# An antibody Fv against a CdiI immunity protein

A tryptophan on a helix, flanked by charged and hydrophobic side chains, is the landmark of this binding site. The target is a CdiI immunity protein domain-containing protein from Acidobacteriota, and the binder is an antibody Fv. Every structure and outcome here is a prediction, with no measurement behind it.

Target sequence: MLKRRAAVKKRYGRFFDQVSEILFRNDPIGINFEDNTDEYEPEVETILPRLSECNSHEDVLLVVHEEFRKWFNGDAGPRTNYTRISQEIWDAWQRSELKSKTWQ

Starting design: VH: QVQLLESGGGLVQPGGSLRLSCAASGFTFSSLNMSWVRQAPGKGLEWVSGIEPDGDTTYYADSVKGRFTISRDNSKNTLYLQMNSLRAEDTAVYYCARLATRGRNAEDSNYWGQGTLVTVSS VL: QSVLTQPPSASGTPGQRVTISCSGSSSDIYVDYVSWYQQLPGTAPKLLIYKNKARASGVPDRFSGSKSGTSASLAISGLQSEDEADYYCSAKDPDIRGDVFGGGTKLTVL

Predicted structure:
């Protein structure tokens, strides 16, 4: 199976970088060493395609935590660790124009 | 103090079955993800399967999916691997392992057993 | 067979720095959340590096990890004869919710 990070970066443009910054700053996995700003790009890659399914902050919280569980299983920690992250992503998603675009 | 001890390996014909066991001691087995990793003679490491503490959430490499079943009995501190429909390419030393986690609460702990040899040959 | 590619061998002389690479087997395959293991002959593997560059407890700081896009590296500075071993990278694969290992690199200290 091919990884699709480049395609997701192209499809979501600047929004990819916004979500990457949100994850890096909040650092839910404890890998922020200050100079490795791309460390959360794997999670951004798997979260962004699912945002079109979301109709609330709570939907985003479930998606974000689920995707972290796919990467880290039980070590992702409880869902409540992702509340701020999910609110910031939801707010950024609401300000974006990506919800109405046709993508491939 | 930490010990992982695999057993149940041996010689088996293609199409046969074996069940591996791994006895754990010296750590809180019931709270940790556990894995099986194998190494064919003279070859590299291959992750085989993983299981979460609840015993219900399991994962498999594509090469064994549908043939192997991981399980655990937390009351006995024991990890299992049921191997069915064995093939020659399954010949390997099988390690029971606690692999380093990648989450927020990750520790640098690393526990591997000595391994048990499974030989699949006519 | 592995989606992660390592050189089959590497070598150096005592005191030198060597690097061992780990990359996806084709373009656009990223290596994510890399760990590095050392395996001495006849023994089980031992963790050196996890979370791309965090050192495991008791691992000397002459071992370091780094990652860039589709590639990761283990660097060993101040090479010593006891560093002669097989070295494996691993990465997370979220599609199977499991791990994949590289093919391994045999390091010889000359």
């Amino acid at each position: 199976m091919l990884k699709r990070r480049a395609a997701v970066k192209k499809r979501y443009g600047r929004f990819f970088d916004q979500v990457s910054e949100i994850l890096f700053r909040n650092d839910p996995i404890g890998i922020n060493f200050e100079d490795n700003t791309d460390e959360y790009e794997p999670e951004v890659e798997t979260i962004l395609p699912r945002l079109s399914e979301c109709n609330s902050h709570e939907d985003v919280l479930l998606v974000v935590h689920e995707e972290f569980r796919k990467w880290f299983n039980g070590d992702a920690g409880p869902r409540t660790n992702y509340t701020r992250i999910s609110q910031e992503i939801w707010d950024a998603w609401q300000r974006s124009e990506l919800k109405s675009k046709t993508w491939q | 103090q930490v010990q992982l001890l695999e057993s149940g390996g041996g010689l088996v014909q293609p199409g046969g079955s074996l069940r591996l066991s791994c006895a754990a001691s010296g750590f809180t087995f019931s709270s940790l993800n556990m894995s099986w990793v194998r190494q064919a003679p003279g070859k590299g490491l291959e992750w085989v399967s993983g299981i979460e503490p609840d015993g219900d959430t399991t994962y498999y490499a594509d090469s064994v999916k549908g043939r192997f079943t991981i399980s655990r009995d937390n009351s006995k501190n024991t990890l299992y691997l049921q191997m069915n429909s064995l093939r020659a390419e399954d010949t390997a030393v099988y390690y029971c392992a606690r692999l380093a986690t990648r989450g927020r609460n990750a520790e640098d702990s690393n526990y591997w057993g000595q391994g048990t040899l499974v030989t699949v040959s006519s | 067979q592995s989606v992660l590619t390592q050189p089959p061998s590497a070598s150096g002389t005592p005191g030198q720095r060597v690097t061992i690479s780990c990359s996806g087997s084709s373009s656009d395959i990223y290596v994510d959340y890399v760990s590095w293991y050392q395996q001495l002959p006849g023994t089980a593997p031992k963790l050196l590096i996890y979370k791309n560059k965090a050192r495991a407890s008791g691992v000397p700081d002459r071992f370091s990890g780094s990652k860039s896009g589709t590639s990761a590296s283990l660097a060993i500075s101040g090479l010593q004869s006891e560093d002669e071993a097989d070295y494996y990278c691993s990465a997370k694969d979220p599609d199977i919710r499991g791990d994949v290992f590289g093919g391994g690199t045999k390091l010889t200290v000359l």

Numbering runs sequentially along each chain, and binder residues are marked heavy or light. At the start, target W71 touches light D32, Y33, K92 and P94, while the heavy chain reaches target R69, N73, D75 and the loop around I29. Each mutant is built on and compared with the baseline, the best design so far.

## The heavy CDR3 and the CDR1 loops

What do heavy G103K and light Y30F do together?

They are expected to hurt. The heavy lysine only grazes target I29, G30 and I31, and the light ring, stripped of its hydroxyl, leaves target R5 for M1. Light K51, N52 and K53 also lose their polar links to target I29, E39 and D35. Those losses may explain the result, though neither mutation can be singled out.

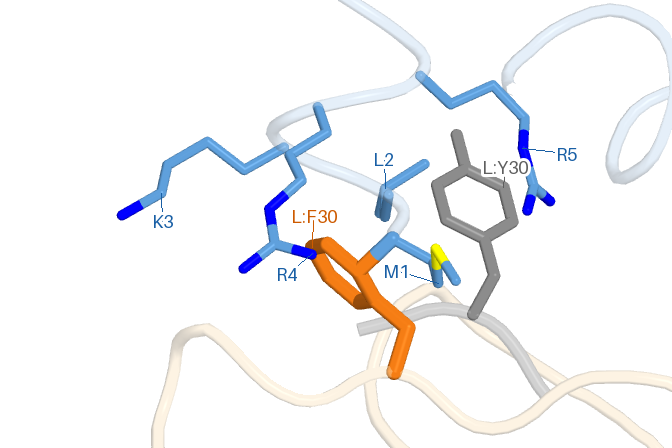
Light Y30F near target M1 and R5, with the old side chain gray, the new one orange and target residues blue. Only one of the repeated predictions is pictured each time, with dashes for its possible hydrogen bonds; some don't hold up in repeat predictions, and the text doesn't count them.

How does a mutant with heavy Y59W, T101W and R104K plus light V31Y fare?

Predicted binding is far weaker, and no reliable pose emerges. In the baseline, heavy Y59 hydrogen-bonds to target N73, heavy T101 to target D75, and heavy R104 to the backbone of target D27 and P28. Light V31 has no steady contact. Trading hydroxyls for bulky rings plausibly disrupts this polar surface.

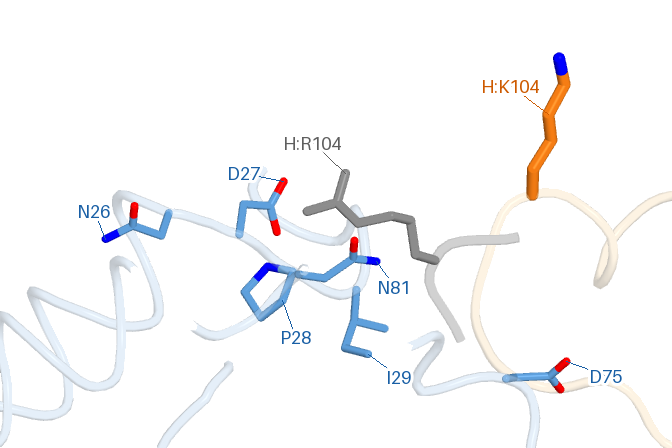
Heavy R104K, laid onto the baseline pose, near target D27, P28 and I29.

What about light S27N with light Y33L?

The pair is predicted to be very harmful, leaving the binding mode uncertain. Light S27 has no lasting contact, but light Y33 nestles among target I31, P42, E43, W71 and F72, hydrogen-bonding to E43 and the backbone of E39. Leucine offers neither ring nor hydroxyl, making it the likelier cause.

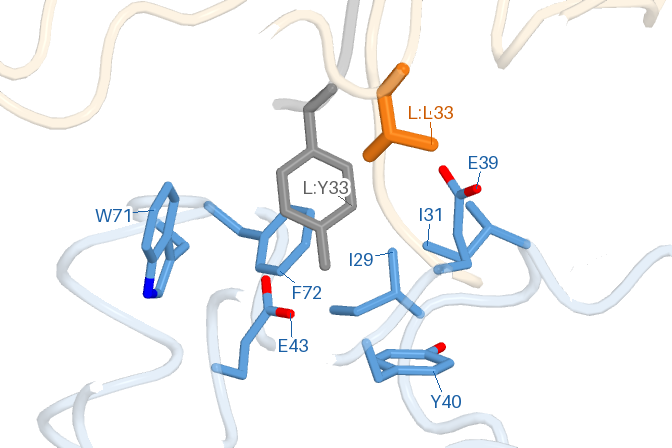
Light Y33L among target I31, E39, E43, W71 and F72.

What does heavy N33D do alone?

It is expected to help, and this mutant becomes the baseline. The asparagine merely brushes target N73 and D75, whereas the aspartate rests against target G74 and hydrogen-bonds to its backbone. A carboxylate is a good acceptor for a backbone amide. That apparently outweighs both the nearby negative charge of target D75 and the loss of light K51's hydrogen bond to target I29.

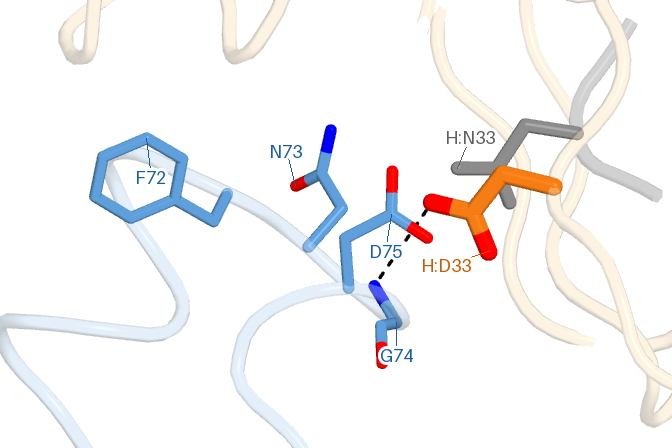
Heavy N33D beside target N73, G74 and D75.

What follows from heavy D33W, Y59Q, R98N and G103I?

The mutant is predicted to bind far more weakly and cannot be placed with confidence. It replaces heavy D33 at target G74, heavy Y59 against target N73, and heavy R98, which forms a salt bridge with target D75. Heavy G103 only skims target I29. Removing several neighbouring anchors at once probably costs too much.

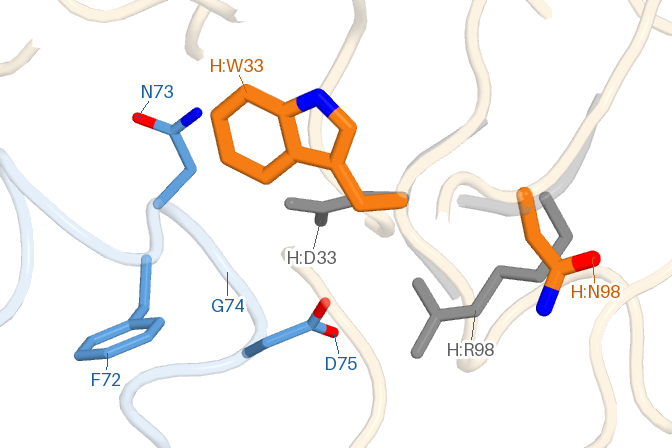
Heavy D33W and R98N, laid onto the baseline pose, near target G74 and D75.

Does heavy A106G change anything?

It underperforms in silico. Neither residue holds a target contact, so the effect is presumably indirect, perhaps through a more flexible loop. Heavy R102 gains salt bridges to target E39 and E43, but light D32 slips off target W71, and light Y33 loses its packing against target E43 and F72.

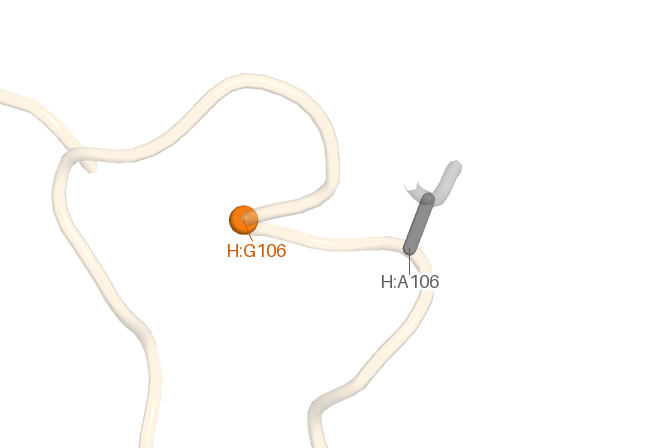
Heavy A106G, with the old binder laid onto the new pose and no target residue close enough to draw.

## Around target K70, W71 and N73

What happens with light Y30E and R97D?

The pair is predicted to be harmless but no improvement, so the baseline stays. Light E30 keeps the tyrosine's contact with target R5 and adds a salt bridge to it. Light D97 gives up the arginine's packing against target K70 and its hydrogen bonds to target R69 and N73, while heavy E52 loses its packing on N73. Gain and loss may cancel.

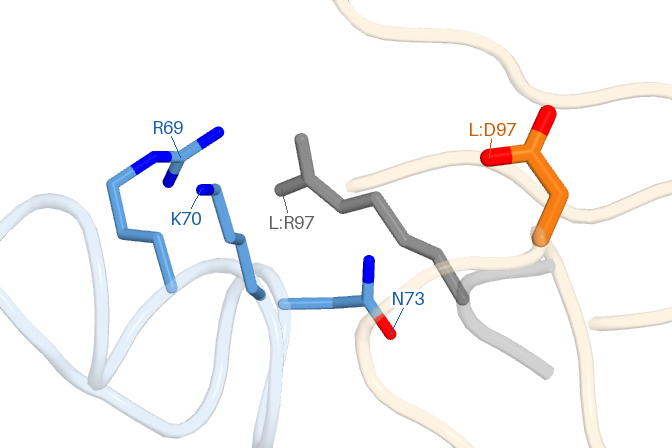
Light R97D near target R69, K70 and N73.

How do heavy D33Y, A100Y and R104A combine with light K92Y?

They are expected to hurt badly. Heavy Y33 leans on target N73 in place of the aspartate's bond to target G74. Heavy Y100 and A104 firm up faint contacts with target D75 and G30, respectively. Light Y92 keeps target W71 and hydrogen-bonds to target K70 and N73, but loses target F72. The pose shifts, and heavy E52, heavy Y59 and light R97 lose contacts, suggesting that the added rings displace a better fit.

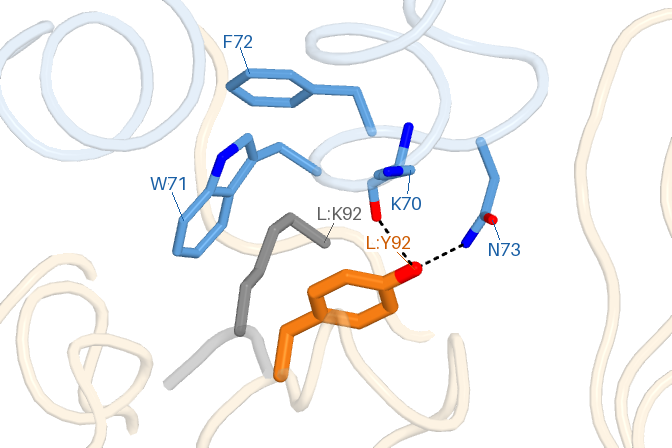
Light K92Y beside target K70, W71, F72 and N73.

And heavy D33K and E52Q with light Y50M and A54F?

Predicted binding is much weaker, with no dependable structure. Glutamine cannot keep heavy E52's salt bridge to target R69, and a lysine side chain cannot accept heavy D33's hydrogen bond from target G74. Either loss could matter, as could enlarging light A54 against target F33. Light Y50 has no regular partner.

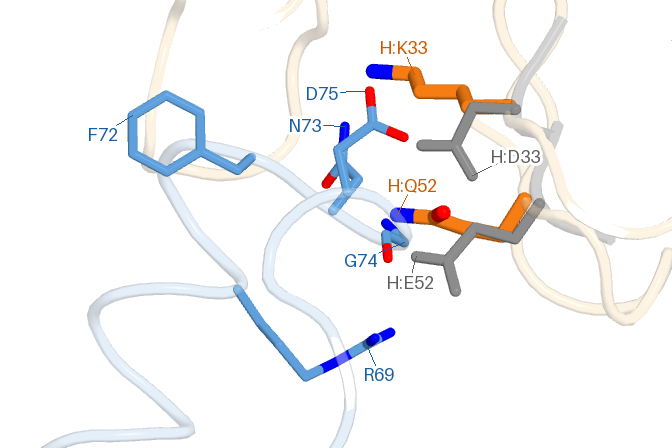
Heavy E52Q and D33K, laid onto the baseline pose, near target R69, G74 and D75.

What is the effect of light Y30D and P94K?

This mutant is predicted to bind more weakly. Light position 30 moves from target R5 to W71. Light K94 retains the proline's contacts with target K70 and W71 but brings a positive charge near target R4. The pose shifts and, despite new bonds elsewhere, light Y33 lets go of target E43 and light D32 of target W71. Repulsion and a disturbed centre may both contribute.

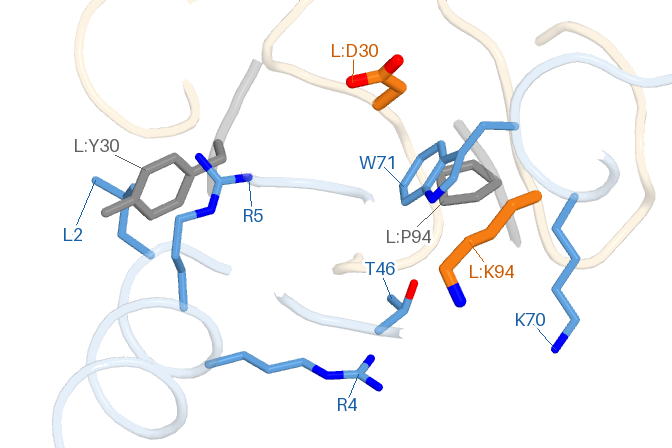
Light P94K and Y30D near target R4, R5, K70 and W71.

## The CDR2 loops and the rim of the site

Where do heavy E52L and R104K with light Y50F and N52A lead?

The mutant underperforms severely in silico, and its pose is unresolved. Leucine removes heavy E52's charge pairing with target R69, and alanine removes light N52's hydrogen bond to target E39. These are the likelier causes, since heavy R104 now only grazes the target and light Y50 makes no steady contact.

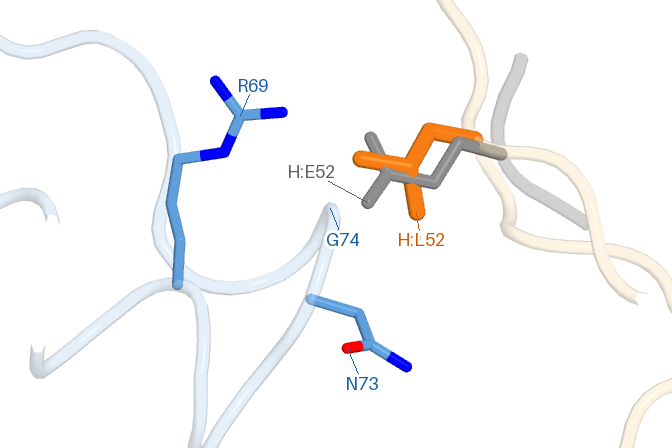
Heavy E52L near target R69, N73 and G74.

What comes of heavy G103F and R104Y with light Y30W and K92E?

The set is predicted to be very harmful and yields no trustworthy pose. In the baseline, light K92 lies against target W71 and F72, light Y30 meets target R5, and both heavy residues skirt the loop around target I29. Charge reversal at the centre or crowding at the rim could be responsible.

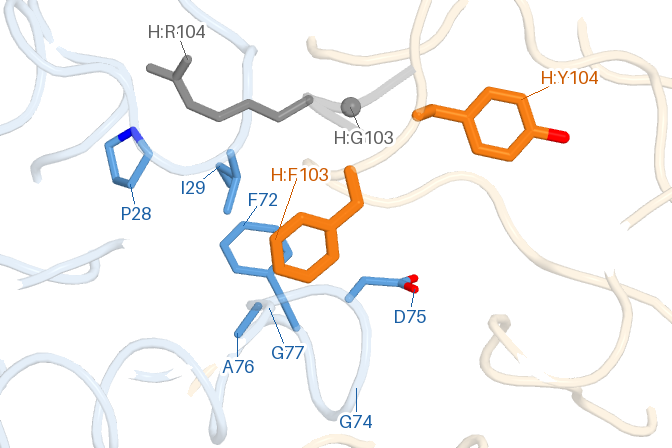
Heavy R104Y and G103F, laid onto the baseline pose, near target P28, I29 and D75.

How about heavy R102A with light I29S?

Predicted binding is stronger, and both mutations enter the baseline. The heavy arginine hardly touches target I29 and G30, while the alanine settles against target I31. Light position 29 still just brushes target M1. Heavy T101 regains its hydrogen bond to target D75, and light K53 its contact with target F33. A small nonpolar residue may seat the heavy loop better, though the serine's share is unknown.

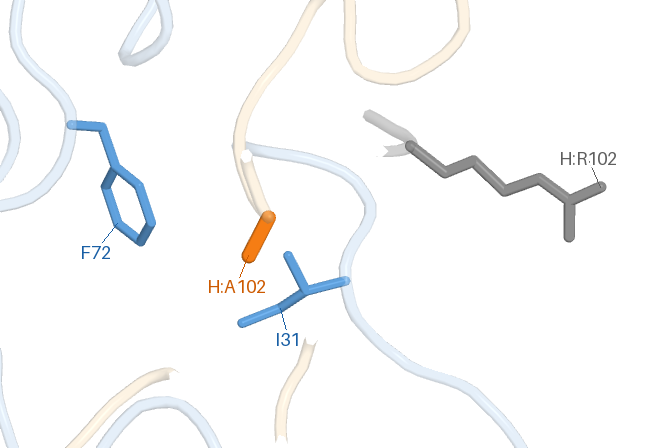
Heavy R102A near target I31 and F72, with the old binder laid onto the new pose.

What does heavy D56S do?

It is predicted to make little difference and is not kept. Neither aspartate nor serine engages the target steadily, which fits that result.

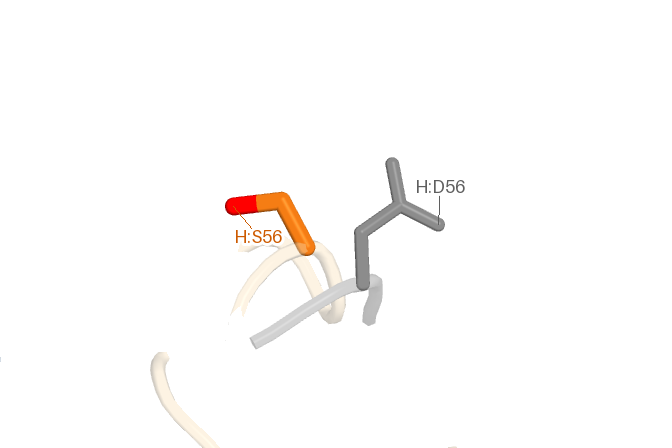
Heavy D56S, with no target residue near enough to show.

What results from heavy E52H, T57D and A106G with light Y30R?

The mutant outperforms the baseline in silico and replaces it. Heavy H52 trades the glutamate's salt bridge for hydrogen bonds to target R69 and N73. Heavy D57 takes over the charge pairing with R69, which threonine scarcely reaches. Light Y30 has no steady contact by this stage, but light R30 lies against target R4 and W71 and forms a salt bridge with target E45, despite the positive target R4 and R5 nearby. Since heavy A106G alone is predicted to hurt an earlier baseline, the gain probably comes from among the other mutations.

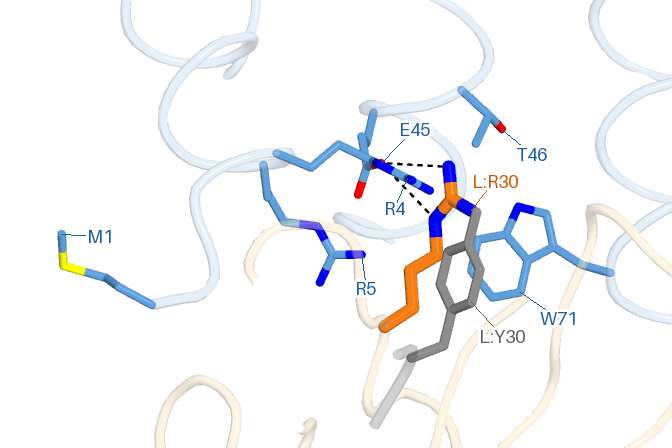
Light Y30R among target R4, R5, E45 and W71.

## The whole interface

This last mutant is the best overall and is predicted to bind far more tightly than the start. It carries heavy N33D, E52H, T57D, R102A and A106G, with light I29S and Y30R.

Final design: VH: QVQLLESGGGLVQPGGSLRLSCAASGFTFSSLDMSWVRQAPGKGLEWVSGIHPDGDDTYYADSVKGRFTISRDNSKNTLYLQMNSLRAEDTAVYYCARLATAGRNGEDSNYWGQGTLVTVSS VL: QSVLTQPPSASGTPGQRVTISCSGSSSDSRVDYVSWYQQLPGTAPKLLIYKNKARASGVPDRFSGSKSGTSASLAISGLQSEDEADYYCSAKDPDIRGDVFGGGTKLTVL

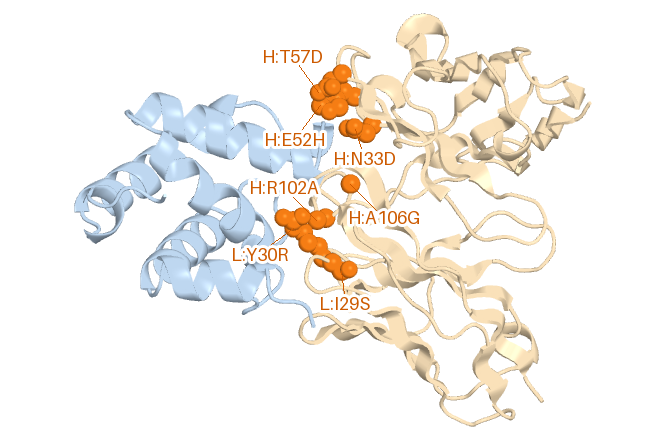
The final complex, with the target pale blue, the binder pale orange and side chains that differ from the start as orange spheres.

At the centre, the predictions favor keeping light D32, Y33, K92 and P94 around target W71, with the tyrosine supplying both a ring and hydrogen bonds. Along target R69 to D75 they favor polar partners: an aspartate at heavy 33 for the backbone of target G74, heavy R98 and T101 for target D75, and an acid at heavy 52 or 57 for target R69. At the rim, a small heavy 102 and an arginine at light 30 appear suitable, although each is seen only alongside other mutations.

The predictions disfavor adding several bulky rings at once, leaving target R69 without an acidic partner, and gaining peripheral salt bridges at the expense of the packing around target W71.